# Refining a minibinder against a DUF1127 domain-containing protein

The target is a DUF1127 domain-containing protein from Mesorhizobium.

Target sequence: MLAIVREEQPAAPVRHERNPVMFDNLVSRARASIAKRRQYNRLVAEIENLSGRDLADLRADRSEMLYQIHKQIYG

Starting binder sequence: MSERVSDAEQARLFRRLLRLVARARRVVREGRDPEEIERQLRRIAREIKEVKRRLGSPILFNIAISLLKRNIRDYGPIAEEVIREVQA

Folding the sequences together gives this model.
């Protein structure tokens, strides 16, 4: 009847605080957000160049189309 | 994969794509000769494929193709064929 001797508990993992990867991820997301805004604004400008006849032929109003584009870019 | 176009060129290509969709609807609504309608739809399909290649954005392409489907699907089998062709 031998008791099982436990090895000393493993040392708690040392977690390295803050690394450049986390900062780079935040900056990358901010840049992606700015790029999405620019893309959306460019598309809005081109849709505003469509004539009322073109919009009628598409069977879409301008607000519906902009909503769909916004949803696809941001969604 | 194709070279990415500028944001400005991409937006202009998207507008051209939307105008091709509008033209397709006009062809099916206003056309009188089925053979001429088919020829014009096939021409439009070729132009859509050229724009798709340059556009390089599945997101923008899918917006335009949803409108194409809504606008011409009811015309009949040639419209269904065109819709499949541009998505291939």
């Amino acid at each position: 009847m031998l008791a099982i001797v436990r090895e000393e508990q493993p040392a708690a993992p040392v977690r390295h605080e803050r690394n450049p990867v986390m900062f780079d991820n935040l900056v990358s997301r901010a840049r992606a957000s700015i790029a999405k805004r620019r893309q959306y604004n460019r598309l809005v400008a081109e849709i505003e160049n469509l004539s009322g006849r073109d919009l009628a032929d598409l069977r879409a109003d301008r607000s519906e189309m902009l909503y769909q584009i916004h949803k696809q870019i941001y969604g | 994969m194709s070279e990415r176009v500028s944001d400005a060129e991409q937006a202009r290509l998207f507008r051209r794509l939307l105008r091709l969709v509008a033209r397709a609807r006009r062809v099916v609504r206003e056309g009188r000769d089925p053979e001429e309608i088919e020829r014009q739809l096939r021409r439009i399909a070729r132009e859509i494929k050229e724009v798709k290649r340059r556009l390089g954005s599945p997101i923008l392409f899918n917006i335009a193709i949803s409108l194409l489907k809504r606008n011409i699907r009811d015309y009949g089998p040639i419209a269904e064929e065109v819709i499949r062709e541009v998505q291939a």

All structures and binding effects here are model predictions, so experiments might show something different.

## 1. Mutant N71R

N71R is expected to leave binding about as it is. In the binder's third helix, N71 hydrogen-bonds to the target's R59 and L58 backbone. Arginine loses these bonds and puts a positive charge beside R59. A new salt bridge between binder D7 and target R42 may help compensate. The starting design remains the parent, the best design so far.

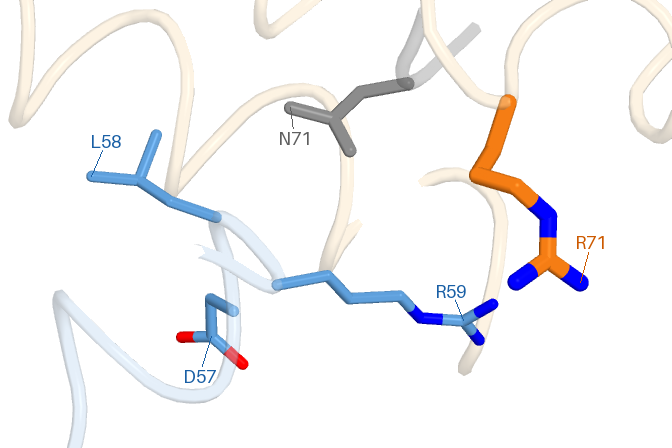
N71R near target D57, L58 and R59, with the old side chain in gray, the new one in orange and target residues in blue. Here and below, any dashes link polar atoms that lie close in one sampled model; the discussion ignores those that don't recur across predictions.

## 2. Mutant Q10L and R29W

When Q10L and R29W enter the parent's first helix, predicted binding declines sharply, and the binder cannot be placed reliably. Binder Q10 hydrogen-bonds to target Q39, which a leucine side chain cannot do, while binder R29 has no consistent contact. Either the lost bond or the bulky tryptophan could be responsible. Neither replacement is kept.

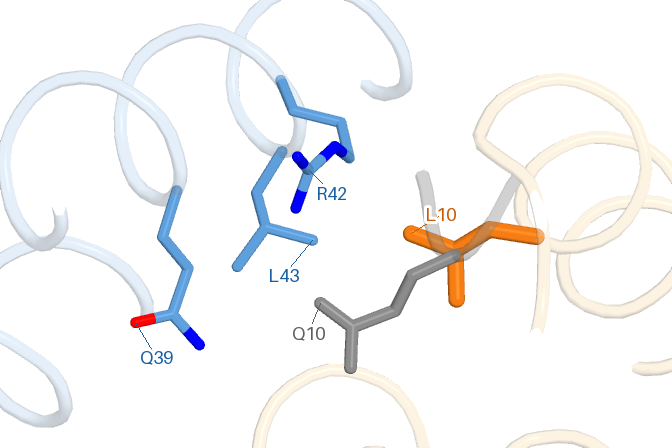
Q10L with target Q39, R42 and L43.

## 3. Mutant L67E

For L67E, the prediction is weaker binding. In the binder's third helix, L67 only grazes target L58, A60 and M65. Glutamate rests against A60, but binder N71 loses its bond to the target's L58 backbone. A charged group probably suits this largely nonpolar patch poorly, and leucine stays.

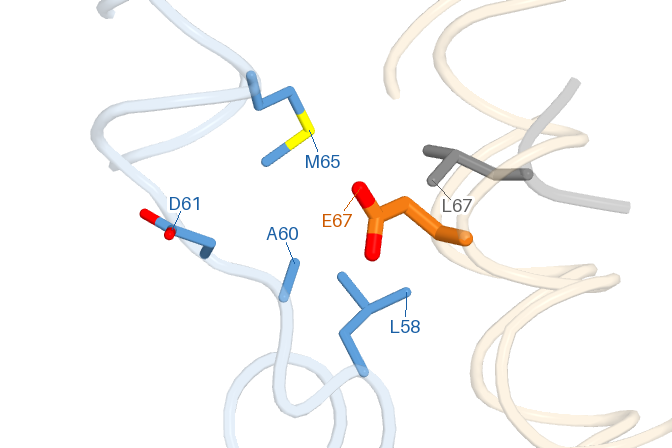
L67E among target L58, A60, D61 and M65.

## 4. Mutant L60W

With L60W, computed binding comes out about equal to the parent's. The third-helix leucine lies against target L43, and the larger tryptophan also reaches R42 and E46. The binder shifts, gaining contacts with target Q72 and I73 while its Q10 and A11 lose contacts. The extra bulk seems to trade one set of interactions for another, and the parent stands.

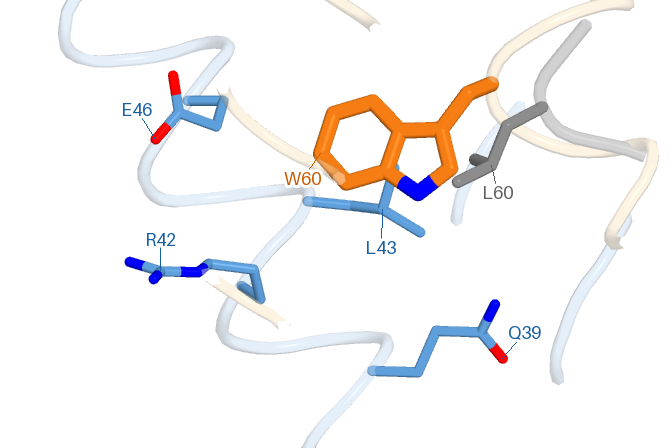
L60W beside target Q39, R42, L43 and E46.

## 5. Mutant A11G and R15I

After A11G and R15I, the binder shows a large predicted loss of affinity and has no dependable placement. In its first helix, A11 nestles against target R42, L43 and E46, while R15 lies along E46, N49 and L50 and forms a salt bridge with E46. Glycine removes a methyl group and can loosen a helix, and isoleucine removes the charge. Their effects cannot be separated, and both are dropped.

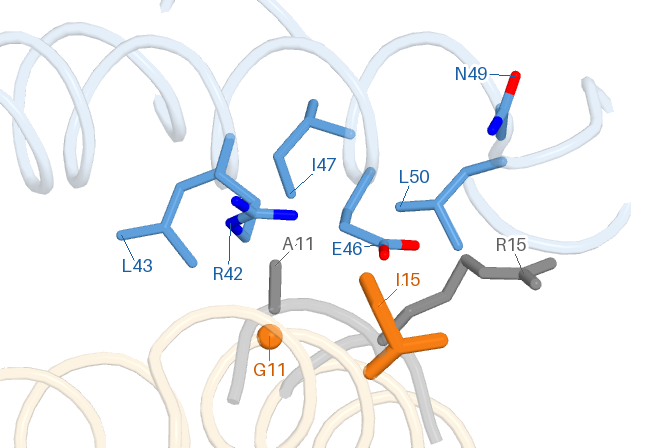
A11G and R15I facing target R42, L43, E46, N49 and L50.

## 6. Mutant L67D and N71Y

L67D and N71Y together are expected to weaken binding. Aspartate only brushes the target's L58 to A60 stretch, tyrosine finds no lasting contact, and binder R70 loses its bond to the target's R59 backbone. The result echoes L67E, suggesting that an acid is unwelcome here, though tyrosine may share the blame. The parent is unchanged.

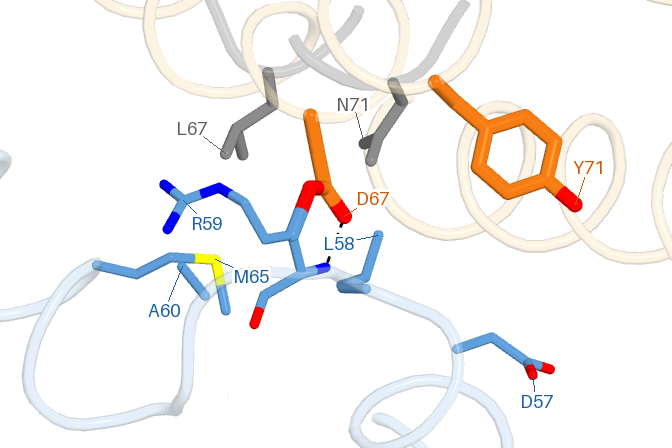
L67D and N71Y near target D57, L58, R59, A60 and M65.

## 7. Mutant R4E and A79G

When R4E and A79G are introduced, predicted binding improves. Binder position 4 lies in a loop and position 79 in the fourth helix, and neither touches the target consistently before or after. Contacts do not explain the gain, and neither replacement can be credited alone. This mutant becomes the parent.

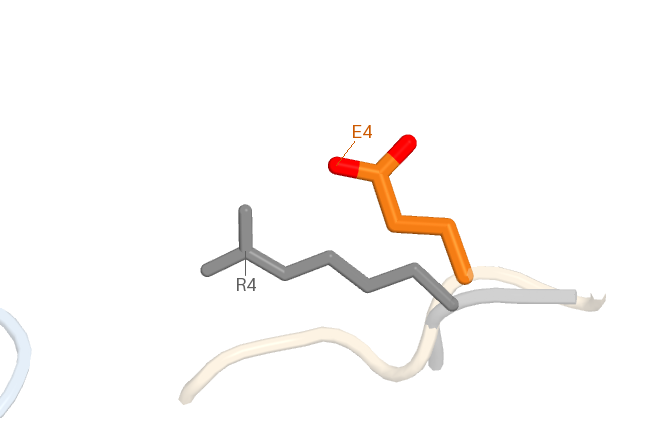
R4E, with no target residue close enough to be drawn.

## 8. Mutant R15L

The computed verdict on R15L is much weaker binding. Leucine still touches target E46 and L50, but gives up the salt bridge to E46 and the contact with N49. Because this replacement comes alone, it shows the importance of binder position 15, where nonpolar contact apparently cannot stand in for charge pairing. Arginine stays.

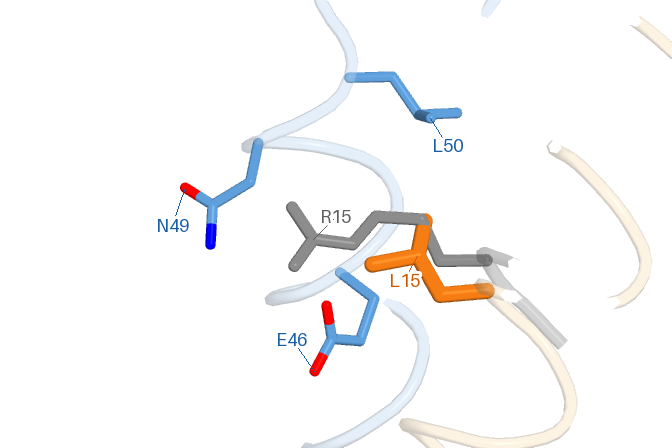
R15L against target E46, N49 and L50.

## 9. Mutant R19Y

With R19Y, modelled binding is weaker than the parent's. In the binder's first helix, R19 lies on target L50 and forms a salt bridge with D54, whereas tyrosine holds neither contact. Binder R15 picks up D54, but binder Q10 loses its bond to target Q39. Arginine's flexible stem and charged tip seem better matched to this spot, and it is retained.

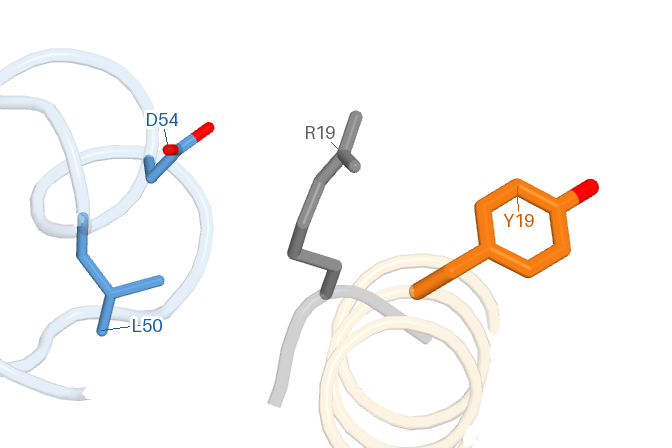
R19Y with target L50 and D54.

## 10. Mutant R15S

After R15S, the binder is predicted to lose affinity. Serine touches and hydrogen-bonds to target E46, but has no charge and does not reach N49 or L50. The loss is smaller than with leucine, perhaps because the acid keeps a polar partner. The parent keeps R15.

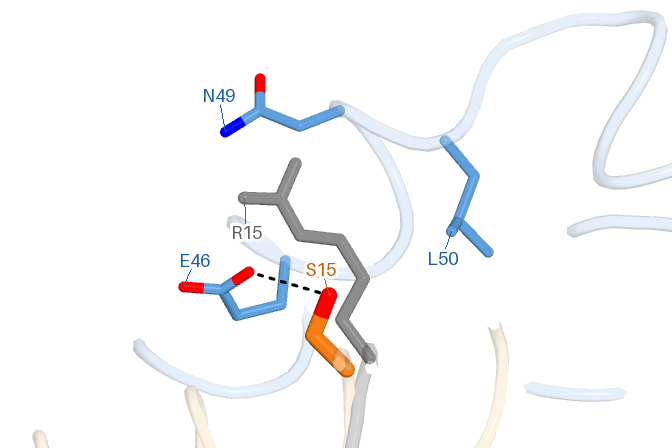
R15S near target E46, N49 and L50.

## 11. Mutant A22M

A22M is expected to make little difference to binding. In this parent, first-helix A22 touches target D57 and L58, and methionine extends to D54 as well. Meanwhile, binder A8, A11 and R15 each lose some contact, which may cancel any benefit. A flexible side chain appears to fit here, but it is not adopted.

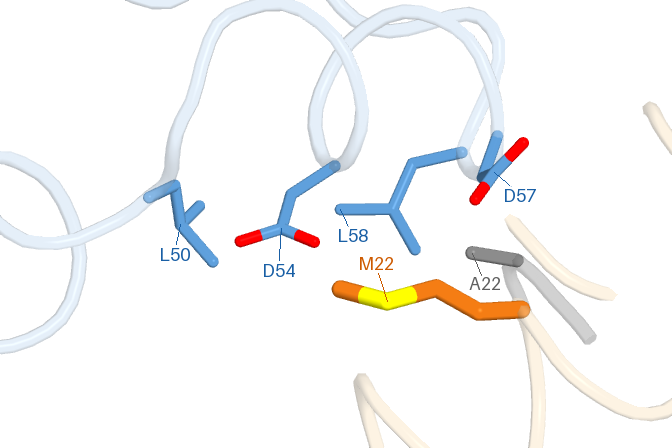
A22M among target L50, D54, D57 and L58.

## 12. Mutant D7S and F14I

When D7S and F14I are made in the parent, predicted binding falls steeply and the binder's position becomes uncertain. In the first helix, D7 forms a salt bridge with target R38 and touches Q39, while F14 lies against the hydrophobic target residues L43, I47 and I69. Serine removes the charge and isoleucine the broad ring, either of which could matter. Both are discarded.

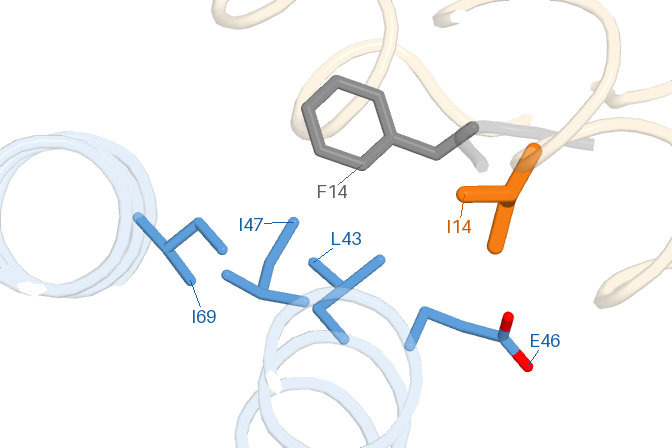
F14I facing target L43, E46, I47 and I69.

## 13. Mutant I63M

For I63M, the forecast is stronger binding. Both the old and new side chains on the binder's third helix rest on target Q68 and I69, and elsewhere binder R25 gains contact with target D57. The longer, unbranched methionine may settle more comfortably on this surface, although the unchanged partners leave that uncertain. This mutant is the new parent.

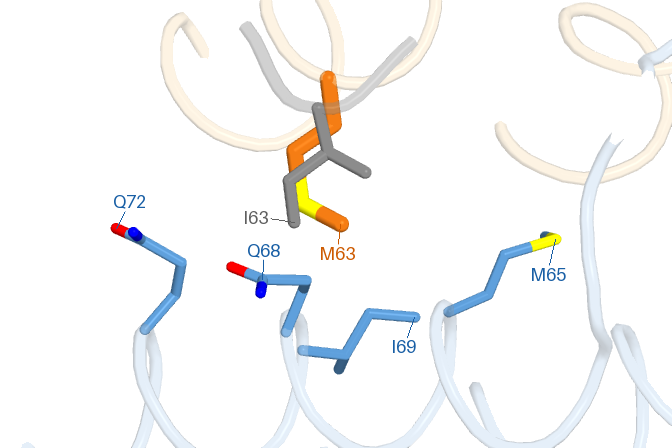
I63M beside target M65, Q68, I69 and Q72.

## 14. Mutant E30I

With E30I, computed binding comes out far weaker, and no reliable complex emerges. In the parent, E30 of the binder's first helix forms a salt bridge with target R53. Isoleucine cannot pair with that charge, and may leave the repulsion between binder R26 and target R53 uncompensated. Glutamate stays.

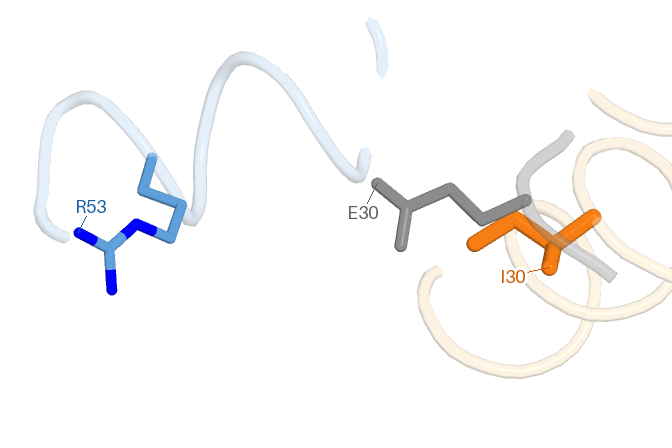
E30I with target R53.

## 15. Mutant R25A

After R25A, the binder shows a predicted gain in affinity. First-helix R25 hydrogen-bonds to the target's A56 backbone and touches D57 and R59, placing like charges together. Alanine merely skims D57, and binder R29 now bonds to the D57 backbone. Less crowding of positive charge may explain the gain, though R29 itself now approaches target R59. The mutant takes over as parent.

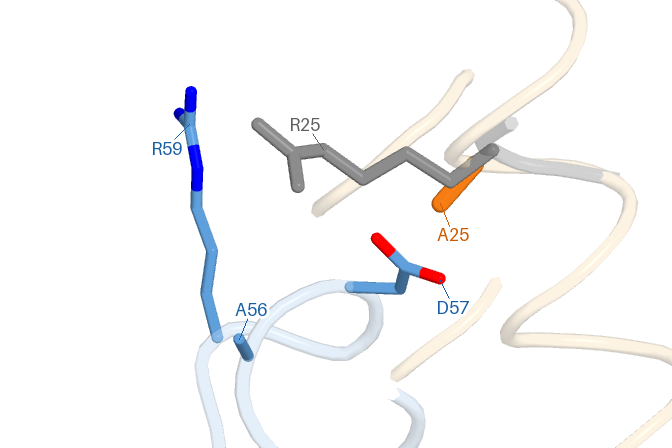
R25A near target A56, D57 and R59.

## 16. Mutant F14L

F14L is expected to weaken binding. In this parent, binder F14 covers target L43 and I47, while leucine reaches only L43. Being hydrophobic is apparently not enough, and the ring's breadth is probably needed to span the patch. Phenylalanine is kept.

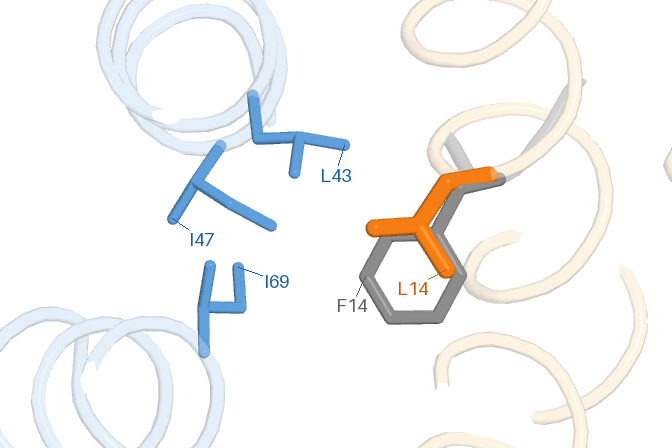
F14L facing target L43, I47 and I69.

## 17. Mutant Q10S and N71K

When Q10S and N71K are introduced, modelled binding drops greatly. The short serine loses the hydrogen bond to target Q39. Lysine keeps the bond to the target's L58 backbone and also lies against L58, but binder R29 and R70 lose their bonds to the nearby target backbone. Since N71R was tolerated in an earlier parent, Q10S is a plausible suspect, though it is not tested alone. Neither is carried forward.

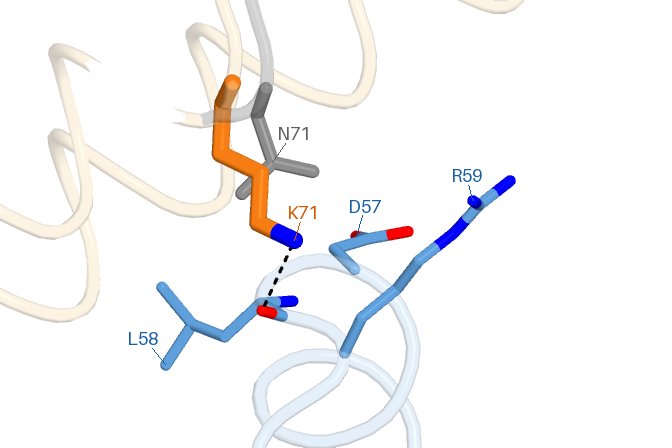
N71K with target D57, L58 and R59.

## 18. Mutant A22F and N71H

For A22F with N71H, the prediction is far weaker binding, with no trustworthy arrangement of the two proteins. Binder A22 touches target L58, and binder N71 bonds to that residue's backbone. Methionine at 22 and arginine at 71 were each tolerated earlier, so rigid rings may be harder to accommodate around L58. Either could be the cause, and the parent stands.

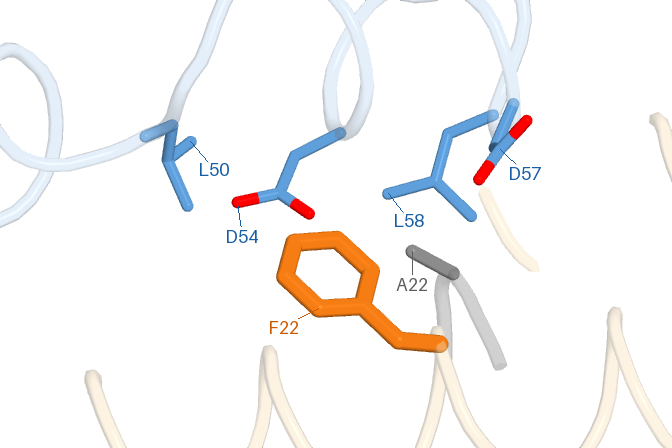
A22F among target L50, D54, D57 and L58.

## 19. Mutant A11K and R26K

With A11K and R26K, predicted binding is far weaker than the parent's. Binder A11 fits against target R42, L43 and E46, but lysine retains only E46. Binder R26 lies on target R53 and D57, while its lysine replacement makes no stable contact. Binder A8 and Q10 also lose contacts, suggesting that a long side chain at 11 displaces the helix, though R26K may contribute. Both are rejected.

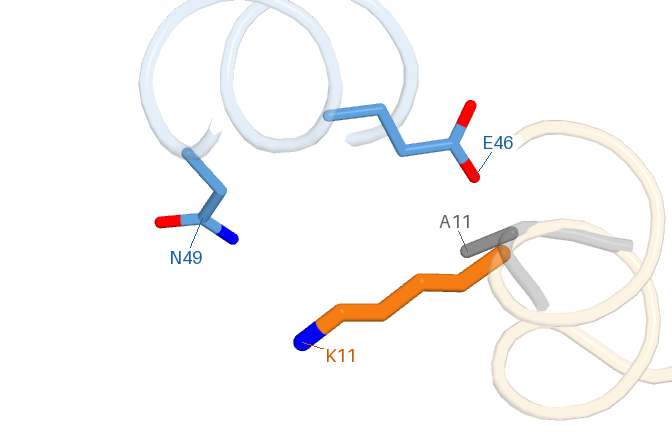
A11K near target E46 and N49, with the old binder laid onto the new pose.

## The resulting design

The best design overall carries R4E, A79G, I63M and R25A. Its interface is confidently modelled, and it is predicted to bind far better than the starting design.

Final binder sequence: MSEEVSDAEQARLFRRLLRLVARAARVVREGRDPEEIERQLRRIAREIKEVKRRLGSPILFNMAISLLKRNIRDYGPIGEEVIREVQA

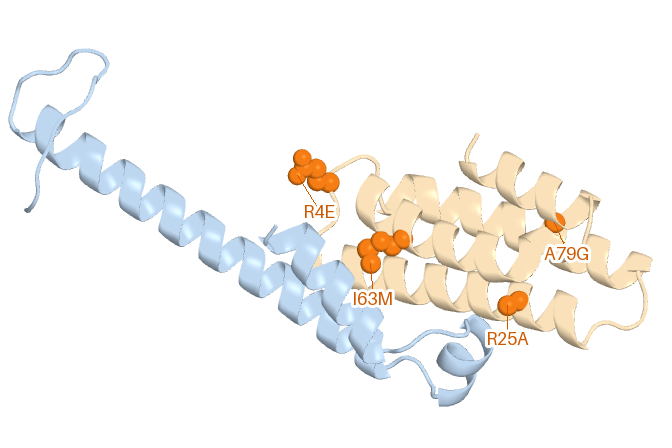
The whole final complex, with the target in pale blue, the binder in pale orange and side chains that differ from the start as orange spheres.

## What this target wants from a binder

The predictions favor a first helix that combines hydrophobic cover with charge pairing. Binder position 14 prefers phenylalanine to leucine over target L43 and I47. Arginines at binder 15 and 19 pair with target E46 and D54 while lying along L50, and every uncharged replacement tried there lowers predicted affinity. Glutamate is favored at binder 30, although its salt bridge to target R53 is not a steady feature of the final model. Binder D7, Q10 and A11 also seem worth keeping, with the caution that they were only changed in double mutants.

On the third helix, the predictions favor methionine at binder 63 against target Q68 and I69, and leucine at 67 beside target L58. Binder R70 and N71 hydrogen-bond to the target's backbone at R59 and L58, though position 71 tolerates arginine. Near that same loop, binder position 25 does better with alanine than arginine.

The changes to avoid are those that remove the salt bridges of binder 15, 19 and 30, shrink the ring at 14 or put an acid at 67. Added bulk is no sure gain either, since tryptophan at 60 and methionine at 22 touch more of the target without improving predicted binding.